Client: The target is a bacterial fructoselysine-6-P-deglycase: MRSVIWYAPGKKKGRQLGELASQWPMIYTVAAGPLRPLGYKEGIVTLMEFTWTHGCVIESGEFRHGPLEIVEPGVPFLFLLGNDESRHTTERAINFVKQRTDNVIVIDYAEISQGLHPWLAPFLMFVPMEWLCYYLSIYKDHNPDERRYYGGLVEY

My starting minibinder is: SIKELVEKILDKLEKFSKSLFKDYHSRFMRRWFKVQLIRYVNRGKNSGDDEKAEKQLIKLIEILSDF

Folding the sequences together gives this model.
Amino acid sequence: MRSVIWYAPGKKKGRQLGELASQWPMIYTVAAGPLRPLGYKEGIVTLMEFTWTHGCVIESGEFRHGPLEIVEPGVPFLFLLGNDESRHTTERAINFVKQRTDNVIVIDYAEISQGLHPWLAPFLMFVPMEWLCYYLSIYKDHNPDERRYYGGLVEY
Amino acid sequence: SIKELVEKILDKLEKFSKSLFKDYHSRFMRRWFKVQLIRYVNRGKNSGDDEKAEKQLIKLIEILSDF
């Protein structure tokens, strides 16, 4: 499977990426700057709660301080690539990873921003991430509204 | 007003997510998005670019309306 770079936003592309990612046993989500909180919300909360997919979030600037060691063929990565001053840290991680595994999705804000300010990236990037996670759950044949524990089904 | 634009953006993001997931965690996501939008707006005020910030929020609304 070749690396996929999302250069045009759209529901159809979100469906294709969701189908691809549904085949992965887990996902490392990598983000920096204004996209760090979105990386957590979508790469941990949405991914785990609505798709029951194991996930881990890596800060792009820290990628070379430990995380780089787990990169090998078949390990899957989702990069949230912003267009603010932190972009270069994420680009560096992408360049390292894409030489060592084919299981890479890059969502590049610069390709979908339509000139929107780099600090507004999370509000736009939310859309393709929600589509990706939704279709991921569908292609896993998992009802995204199914709950085992959350919502008072068990005491916590 | 900028307050109205912020609320409209928050409404659109919430509505979009609810079209996909019935159990959208609206309170957490709305609060988080609101904080980030206000931080963006405040940077515009501090730099004297209030008009630029407003135009950016309008543009975001237009883009989000296409989804």
């Amino acid at each position: 499977m070749r690396s996929v770079i999302w250069y045009a936003p759209g529901k159809k592309k979100g469906r294709q990426l969701g189908e691809l990612a549904s085949q992965w046993p887990m996902i490392y989500t990598v983000a920096a700057g204004p996209l760090r909180p979105l990386g957590y919300k979508e790469g941990i909360v949405t991914l785990m709660e609505f798709t029951w997919t194991h996930g881990c979030v890596i800060e792009s600037g820290e990628f070379r301080h430990g995380p780089l060691e787990i990169v090998e063929p078949g390990v899957p990565f989702l990069f949230l690539l912003g267009n603010d001053e932190s972009r270069h840290t994420t680009e560096r991680a992408i360049n390292f990873v894409k030489q060592r595994t084919d299981n890479v999705i890059v969502i590049d804000y610069a390709e979908i921003s339509q000139g929107l300010h780099p600090w507004l990236a999370p509000f736009l990037m939310f859309v393709p991430m929600e589509w990706l996670c939704y279709y991921l759950s569908i292609y896993k044949d998992h009802n995204p509204d199914e709950r085992r524990y959350y919502g008072g089904l068990v005491e916590y | 007003s900028i307050k109205e634009l912020v609320e409209k953006i928050l409404d659109k993001l919430e509505k979009f997510s609810k079209s996909l997931f019935k159990d959208y965690h609206s309170r957490f996501m709305r609060r988080w998005f609101k904080v980030q939008l206000i931080r963006y707006v405040n940077r515009g005020k501090n730099s004297g670019d209030d008009e630029k910030a407003e135009k950016q929020l309008i543009k975001l609304i237009e883009i989000l309306s296409d989804f």

Consultant: Every structure and every effect on binding here is a computed prediction, not a measurement.

Client: Binder F21, in helix 1, packs against target T46, F50, E130, C133, Y134 and P144. In helix 2, Y24 grazes target F126, and Y40 meets H117, W119 and L120. How would you describe the impact of F21M/Y24I/Y40M on binding?

Consultant: Negligible, the predictions suggest. M21 keeps target F50 and P144, I24 makes only glancing contacts, and M40 meets P34, W119 and F123. New packing elsewhere on helix 2 may offset the lost rings. The starting design remains the baseline.

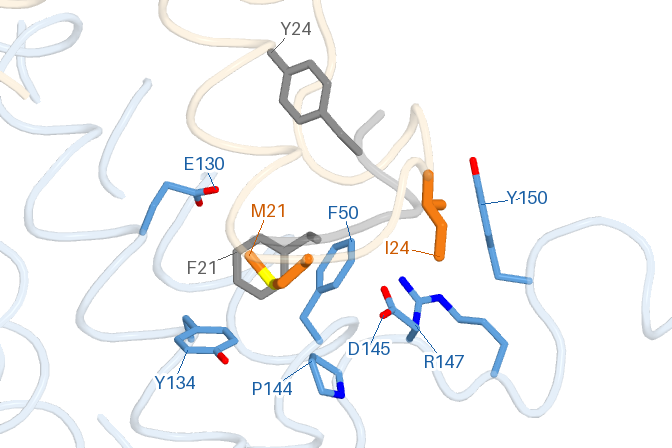
F21M and Y24I near target F50, P144 and Y150, with old side chains gray, new ones orange and target residues blue. These views use one predicted model apiece and draw its polar contacts as dashes; only those that persist from model to model count as bonds in the text.

Client: Binder F28 brushes target K41. In helix 3, Q56 touches L116 and bonds to H117's backbone, while L60 contacts L116 and F123. After F28W/Q56F/L60F, does the binder bind more or less avidly?

Consultant: Far less avidly, by prediction. The binder shifts, putting W28 on target Y134, F56 on F123, and F60 on F123 and F126. The larger rings may not fit the original arrangement.

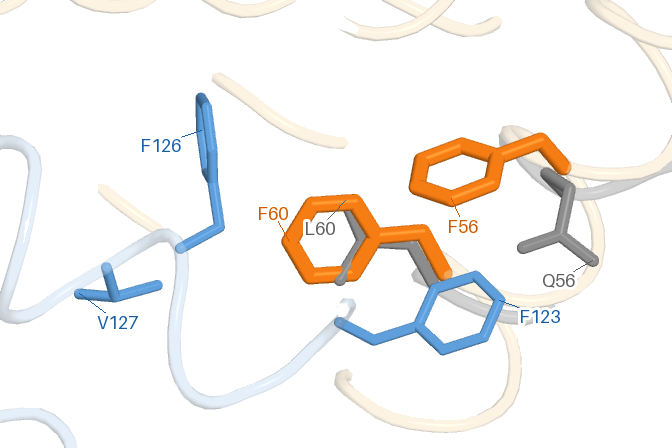
Q56F and L60F near target F123, F126 and V127, with the baseline overlaid.

Client: Binder L20, in helix 1, rests on target E130, W131 and Y134. On helix 2, L37 touches F123 and R43 touches W119. How does L20Q/L37M/R43Q fare against the baseline?

Consultant: It is predicted to fare worse. M37 and Q43 keep their partners, but Q20 retains only target Y134. A polar amide probably suits this aromatic patch less than leucine does.

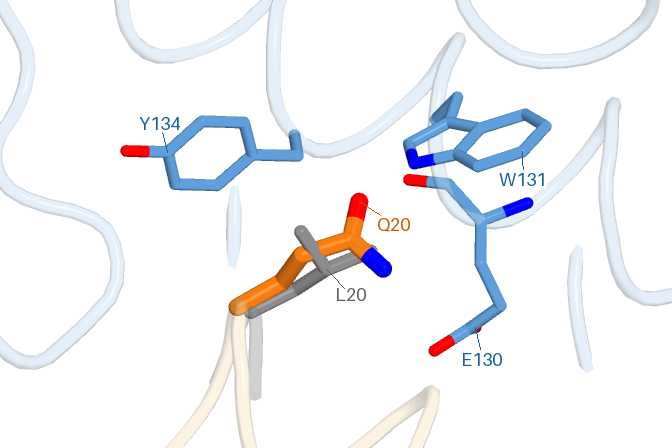
L20Q near target E130, W131 and Y134.

Client: Binder F16, in helix 1, covers target F126, V127, E130 and W131, and D23 forms a salt bridge with R147. What consequence does F16V/D23S have?

Consultant: Essentially none on predicted binding. V16 keeps only target V127, while S23 touches F50 and bonds through its backbone to D145. The contacts don't explain why such losses cost so little.

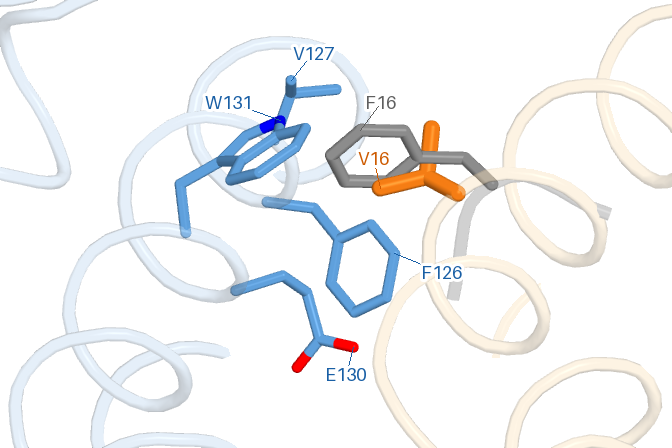
F16V near target F126, V127, E130 and W131.

Client: Binder M29, in helix 2, lies against target K41 and F126, while F28 skims K41 and L57 skims L120. Would F28Y/M29R/L57D make the binder worse or better?

Consultant: Much worse, as modelled, and it docks differently. Y28 has no lasting contact, R29 moves to target W131, and D57 grazes F123. Putting charges in place of two hydrophobic residues may disrupt the interface or the fold.

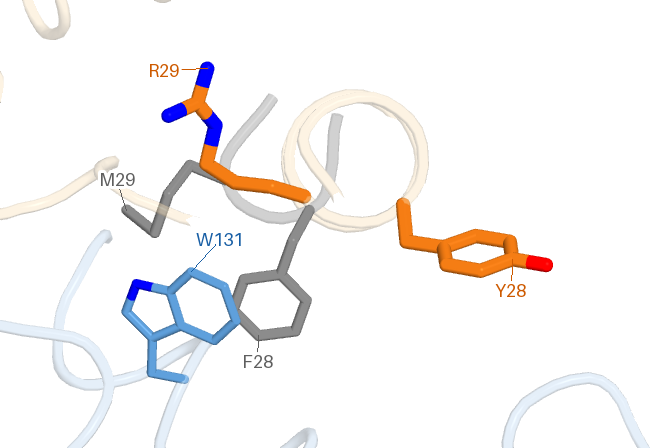
M29R and F28Y with target W131 and the baseline overlaid.

Client: Binder L13, in helix 1, contacts target F123 and F126, Q56 holds L116 and H117, and L64 brushes F123 and V127. What is the impact of L13F/Q56W/L64A?

Consultant: Strongly negative, in the prediction. The binder slides, with F13 on target F123 and L124, W56 on P34 and W119, and A64 just reaching L120. Binder S17 loses its bond to target E130. Added bulk may again displace the helices.

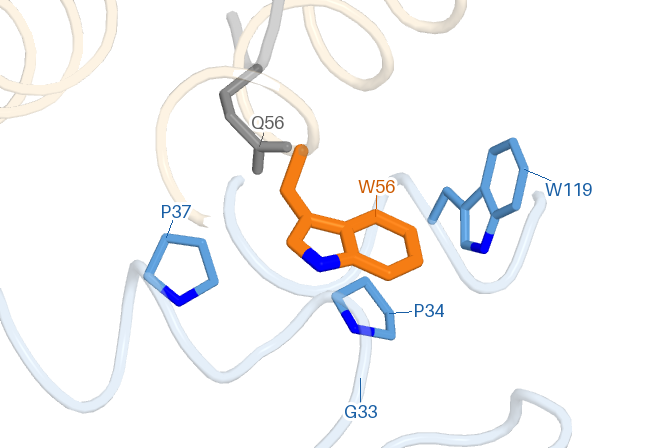
Q56W near target P34, P37 and W119, with the baseline overlaid.

Client: On helix 2, binder Y24 hardly reaches target F126, and W32 sits on P37. After Y24R/W32F, is binding more or less avid?

Consultant: More avid, the predictions indicate. R24 forms a salt bridge with target E130, hydrogen-bonds to T46 and packs against F50, despite the like charge of nearby K41. F32 keeps P37 and adds K41. Arginine plausibly suits the acidic surroundings, though either substitution could contribute. This mutant becomes the baseline.

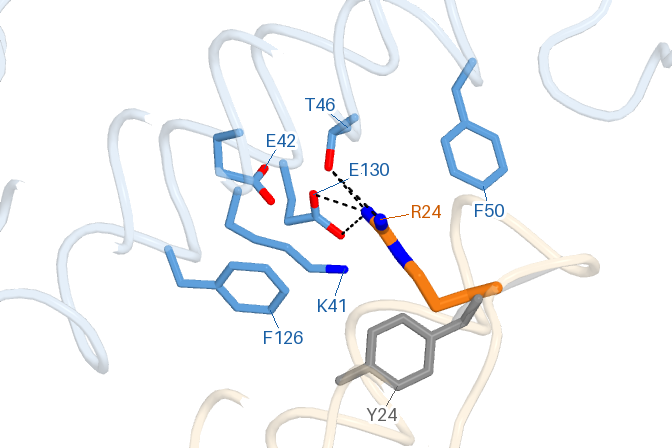
Y24R near target K41, T46, F50 and E130.

Client: Binder L20 still meets target E130, W131 and Y134, while F28 and M29 lightly touch K41, and M29 also F126. How does L20D/F28Q/M29P compare?

Consultant: Its predicted binding is far worse. D20 leaves the aromatic patch and grazes target D145, Q28 grazes V45, and P29 contacts F126. Aspartate is probably unwelcome beside target E130, and proline may distort helix 2.

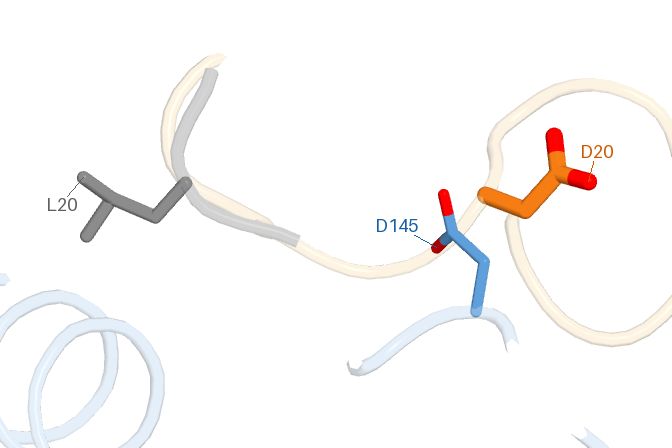
L20D near target D145, with the baseline overlaid.

Client: Binder F21 fills its site around target F50 and Y134, R24 pairs with E130, and F33, in helix 2, contacts L38, F123 and F126. What follows from F21W/R24K/F33Y?

Consultant: Predicted binding becomes weaker. W21 keeps its partners and adds a hydrogen bond to target E130, and Y33 trades L38 for K41. K24 makes no stable contact, suggesting that positive charge alone cannot replace arginine's branched, hydrogen-bonding tip.

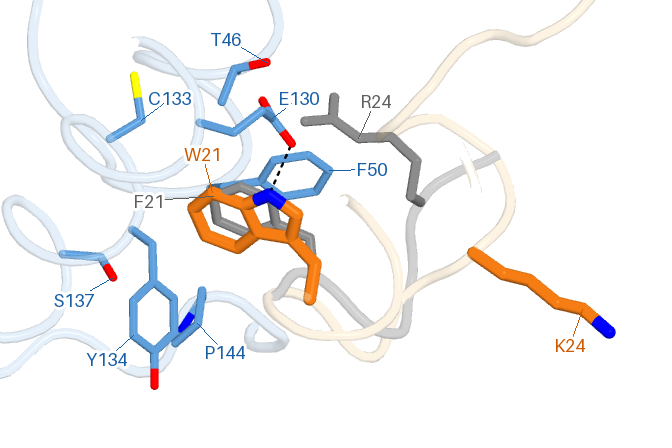
F21W and R24K near target T46, F50, E130 and Y134.

Client: Binder L20 lies on target E130, W131 and Y134. In helix 3, K59 bonds to Q114's backbone and touches L116, and L60 contacts L116 and F123. Would L20E/K59M/L60I be worse or better?

Consultant: Much worse, computationally. E20 keeps target W131 and Y134 and forms a salt bridge with K11. M59 loses the backbone bond and meets G115 and L116, while I60 adds L120. The new ion pair may not repay putting an acid against aromatic rings near E130.

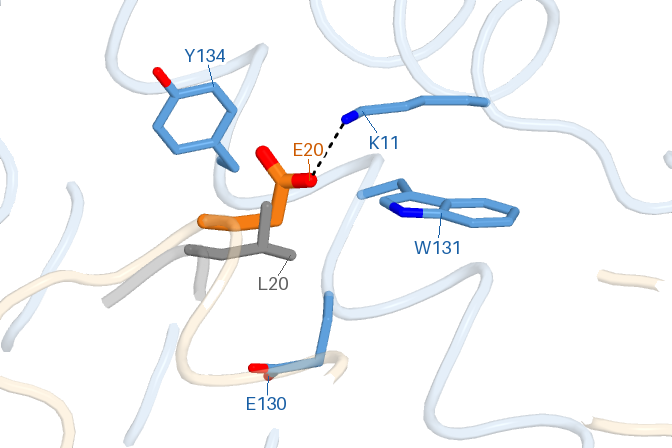
L20E near target K11, E130, W131 and Y134.

Client: Binder L13 and F33 share target F123 and F126, and I63, in helix 3, contacts Q114, L116 and L124. How would you describe the impact of L13Q/F33W/I63Q?

Consultant: Negative, going by the prediction. Q13 keeps only target F126, W33 exchanges F126 for K41 and P122, and Q63 swaps its packing for a bond to S113's backbone. Glutamines probably cover this hydrophobic surface poorly.

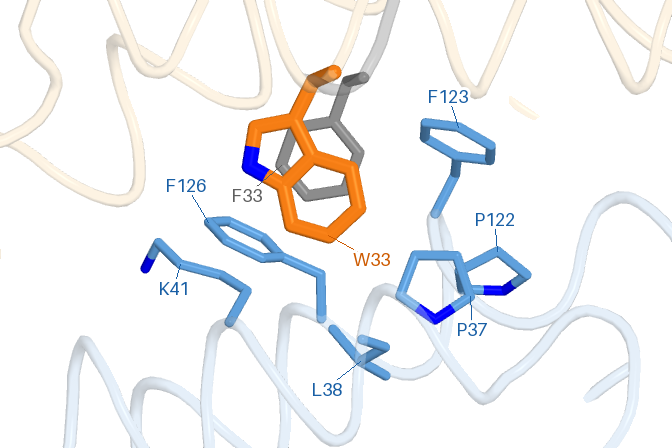
F33W near target L38, K41, P122 and F123.

Client: Binder R43 leans on target W119, and Q56 touches L116 and bonds to H117's backbone. After R43V/Q56V, is binding more or less avid?

Consultant: Less avid, as computed. V43 still meets target W119, but V56 only brushes L116 and L120. Valine's side chain cannot hydrogen-bond, which may loosen the hold on this target loop.

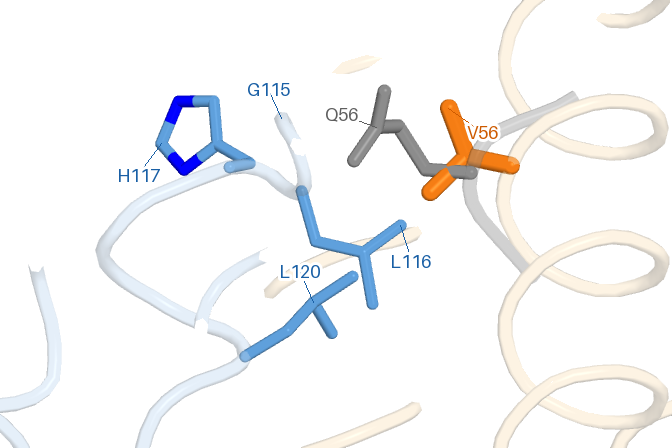
Q56V near target L116, H117 and L120.

Client: Binder L37 touches target F123, and the terminal F67 touches V127. How does L37M/F67I fare?

Consultant: About equally, by prediction, so the baseline stays. M37 and I67 keep those partners, suggesting that these spots accept more than one hydrophobic shape.

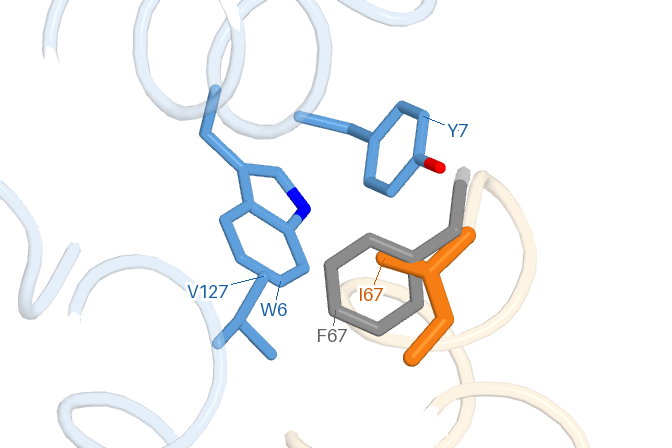
F67I near target W6, Y7 and V127.

Client: Binder K22, in the loop after helix 1, touches target D145 and bonds to it through its backbone. H25, in helix 2, hydrogen-bonds to Y150. What does K22Y/H25M do?

Consultant: It weakens predicted binding. Y22 keeps the backbone bond, but M25 has no persistent partner, and binder R24 loses its salt bridge with target E130. Methionine probably cannot sustain this polar network.

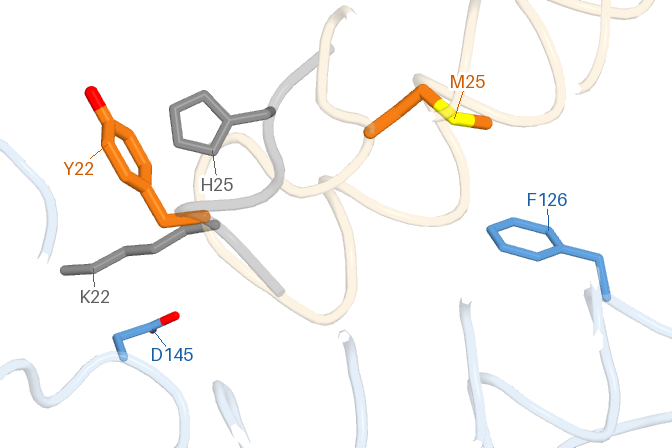
H25M and K22Y with target F126 and D145 and the baseline overlaid.

Client: Binder L37 packs against target F123, and L64, in helix 3, skims F123, L124 and V127. Would L37A/L64D be worse or better?

Consultant: Worse, as modelled. A37 scarcely reaches target F123, and D64 has no steady partner. Both remove nonpolar bulk, which may matter for the binder's core as well as the interface.

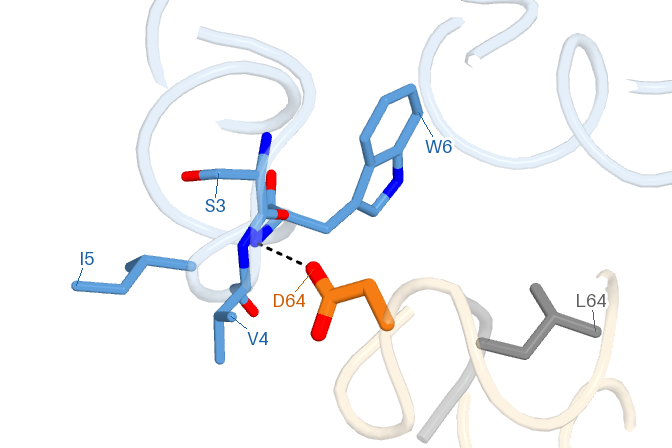
L64D near target V4, I5 and W6.

Client: Binder K22 contacts target D145, F28 brushes K41, and Q36, in helix 2, touches P37 and F123. What is the impact of K22G/F28E/Q36L?

Consultant: Positive, the predictions say. G22 has no lasting contact, E28 grazes target Y150, and L36 packs against P122 and F123. Binder R24 turns to pair with target E49 and hydrogen-bond to Y150, though near positive R147. Leucine plausibly suits its nonpolar neighbors, and glycine may ease the turn, but neither is isolated. All three substitutions enter the baseline.

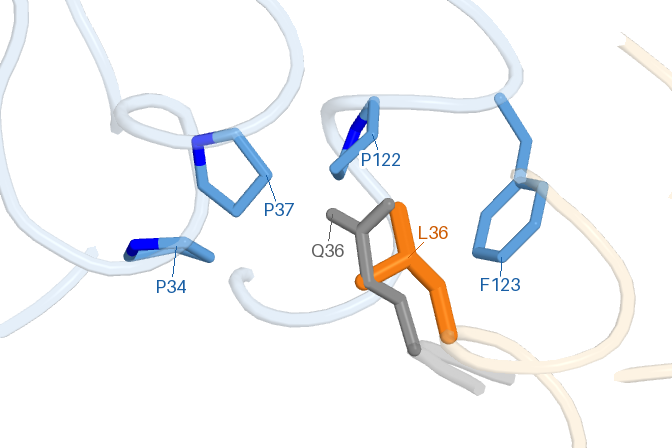
Q36L near target P37, P122 and F123.

Client: Binder H25 now touches target T46 and F50 and bonds to E130. F16 covers F126, V127, E130 and W131, and L60 meets L116, F123 and L124. After F16M/H25Y/L60V, is binding more or less avid?

Consultant: Neither; predicted binding is about unchanged. Y25 hydrogen-bonds to target E42, T46 and E130, M16 loses F126, and V60 trades F123 for L120. Binder S17 loses its bond to target E130, so gains and losses may cancel.

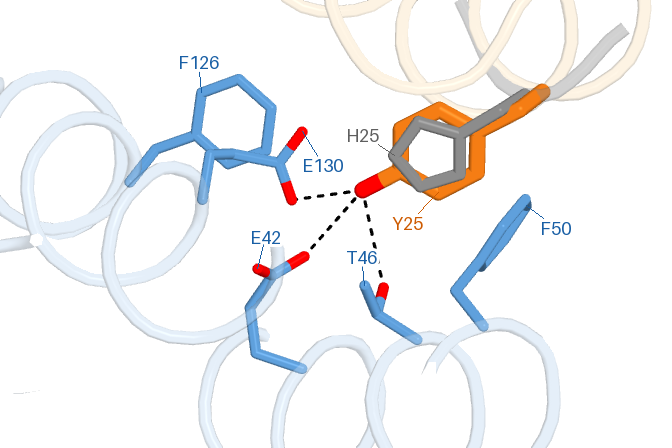
H25Y near target E42, T46, F50 and E130.

Client: Binder S17, in helix 1, touches target F126 and bonds to E130, while M29 contacts K41 and F126. How does S17H/M29T fare?

Consultant: About equally, as computed. H17 keeps the bond to target E130 and meets F50. T29 keeps both partners and adds a hydrogen bond to K41. Preserving those roles probably explains the tie, and the baseline stands.

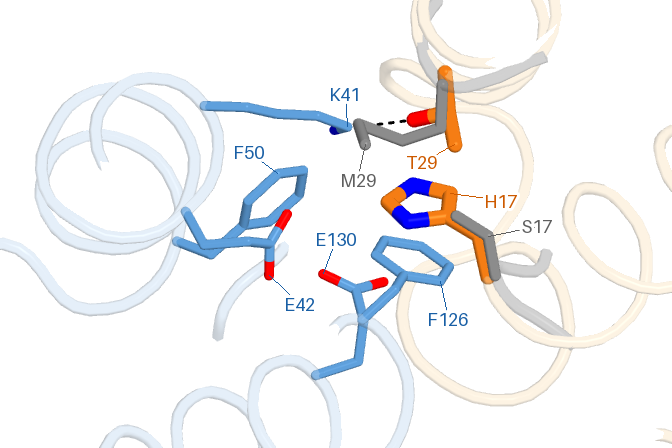
M29T and S17H near target K41, F50, F126 and E130.

Client: Which design comes out best?

Consultant: The one carrying K22G/Y24R/F28E/W32F/Q36L, predicted to bind better than the start, with a confidently modelled interface: SIKELVEKILDKLEKFSKSLFGDRHSREMRRFFKVLLIRYVNRGKNSGDDEKAEKQLIKLIEILSDF

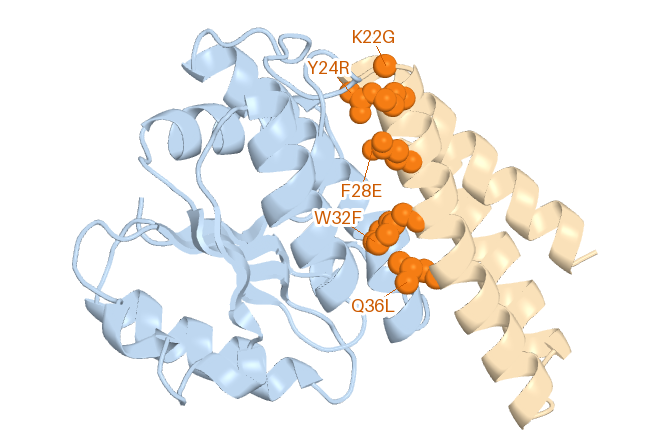
The final complex, with the target pale blue, the binder pale orange and side chains that differ from the start as orange spheres.

Client: What does this target want from a binder?

Consultant: The predictions favor hydrophobic cover of the target's helical stretch from W119 to Y134, supplied by binder L13, L20, F33, L36, L37, L60, I63 and L64. Binder F21 reaches target F50 and Y134, and F32 covers P37, L38 and K41. Positions 16, 21, 37, 40, 60 and 67 tolerate some other hydrophobic side chains.

Around that surface, they favor hydrogen-bonding residues on the binder: arginine at 24 facing target E49 or E130, serine or histidine at 17, histidine or tyrosine at 25, and Q56 and K59 against the backbone of the target's Q114 to H117 loop.

They disfavor polar or acidic residues at binder positions 13, 20, 63 and 64, large rings or valine at 56, arginine or proline at 29, and lysine at 24. Every mutant combines substitutions, so each single-position preference is an inference.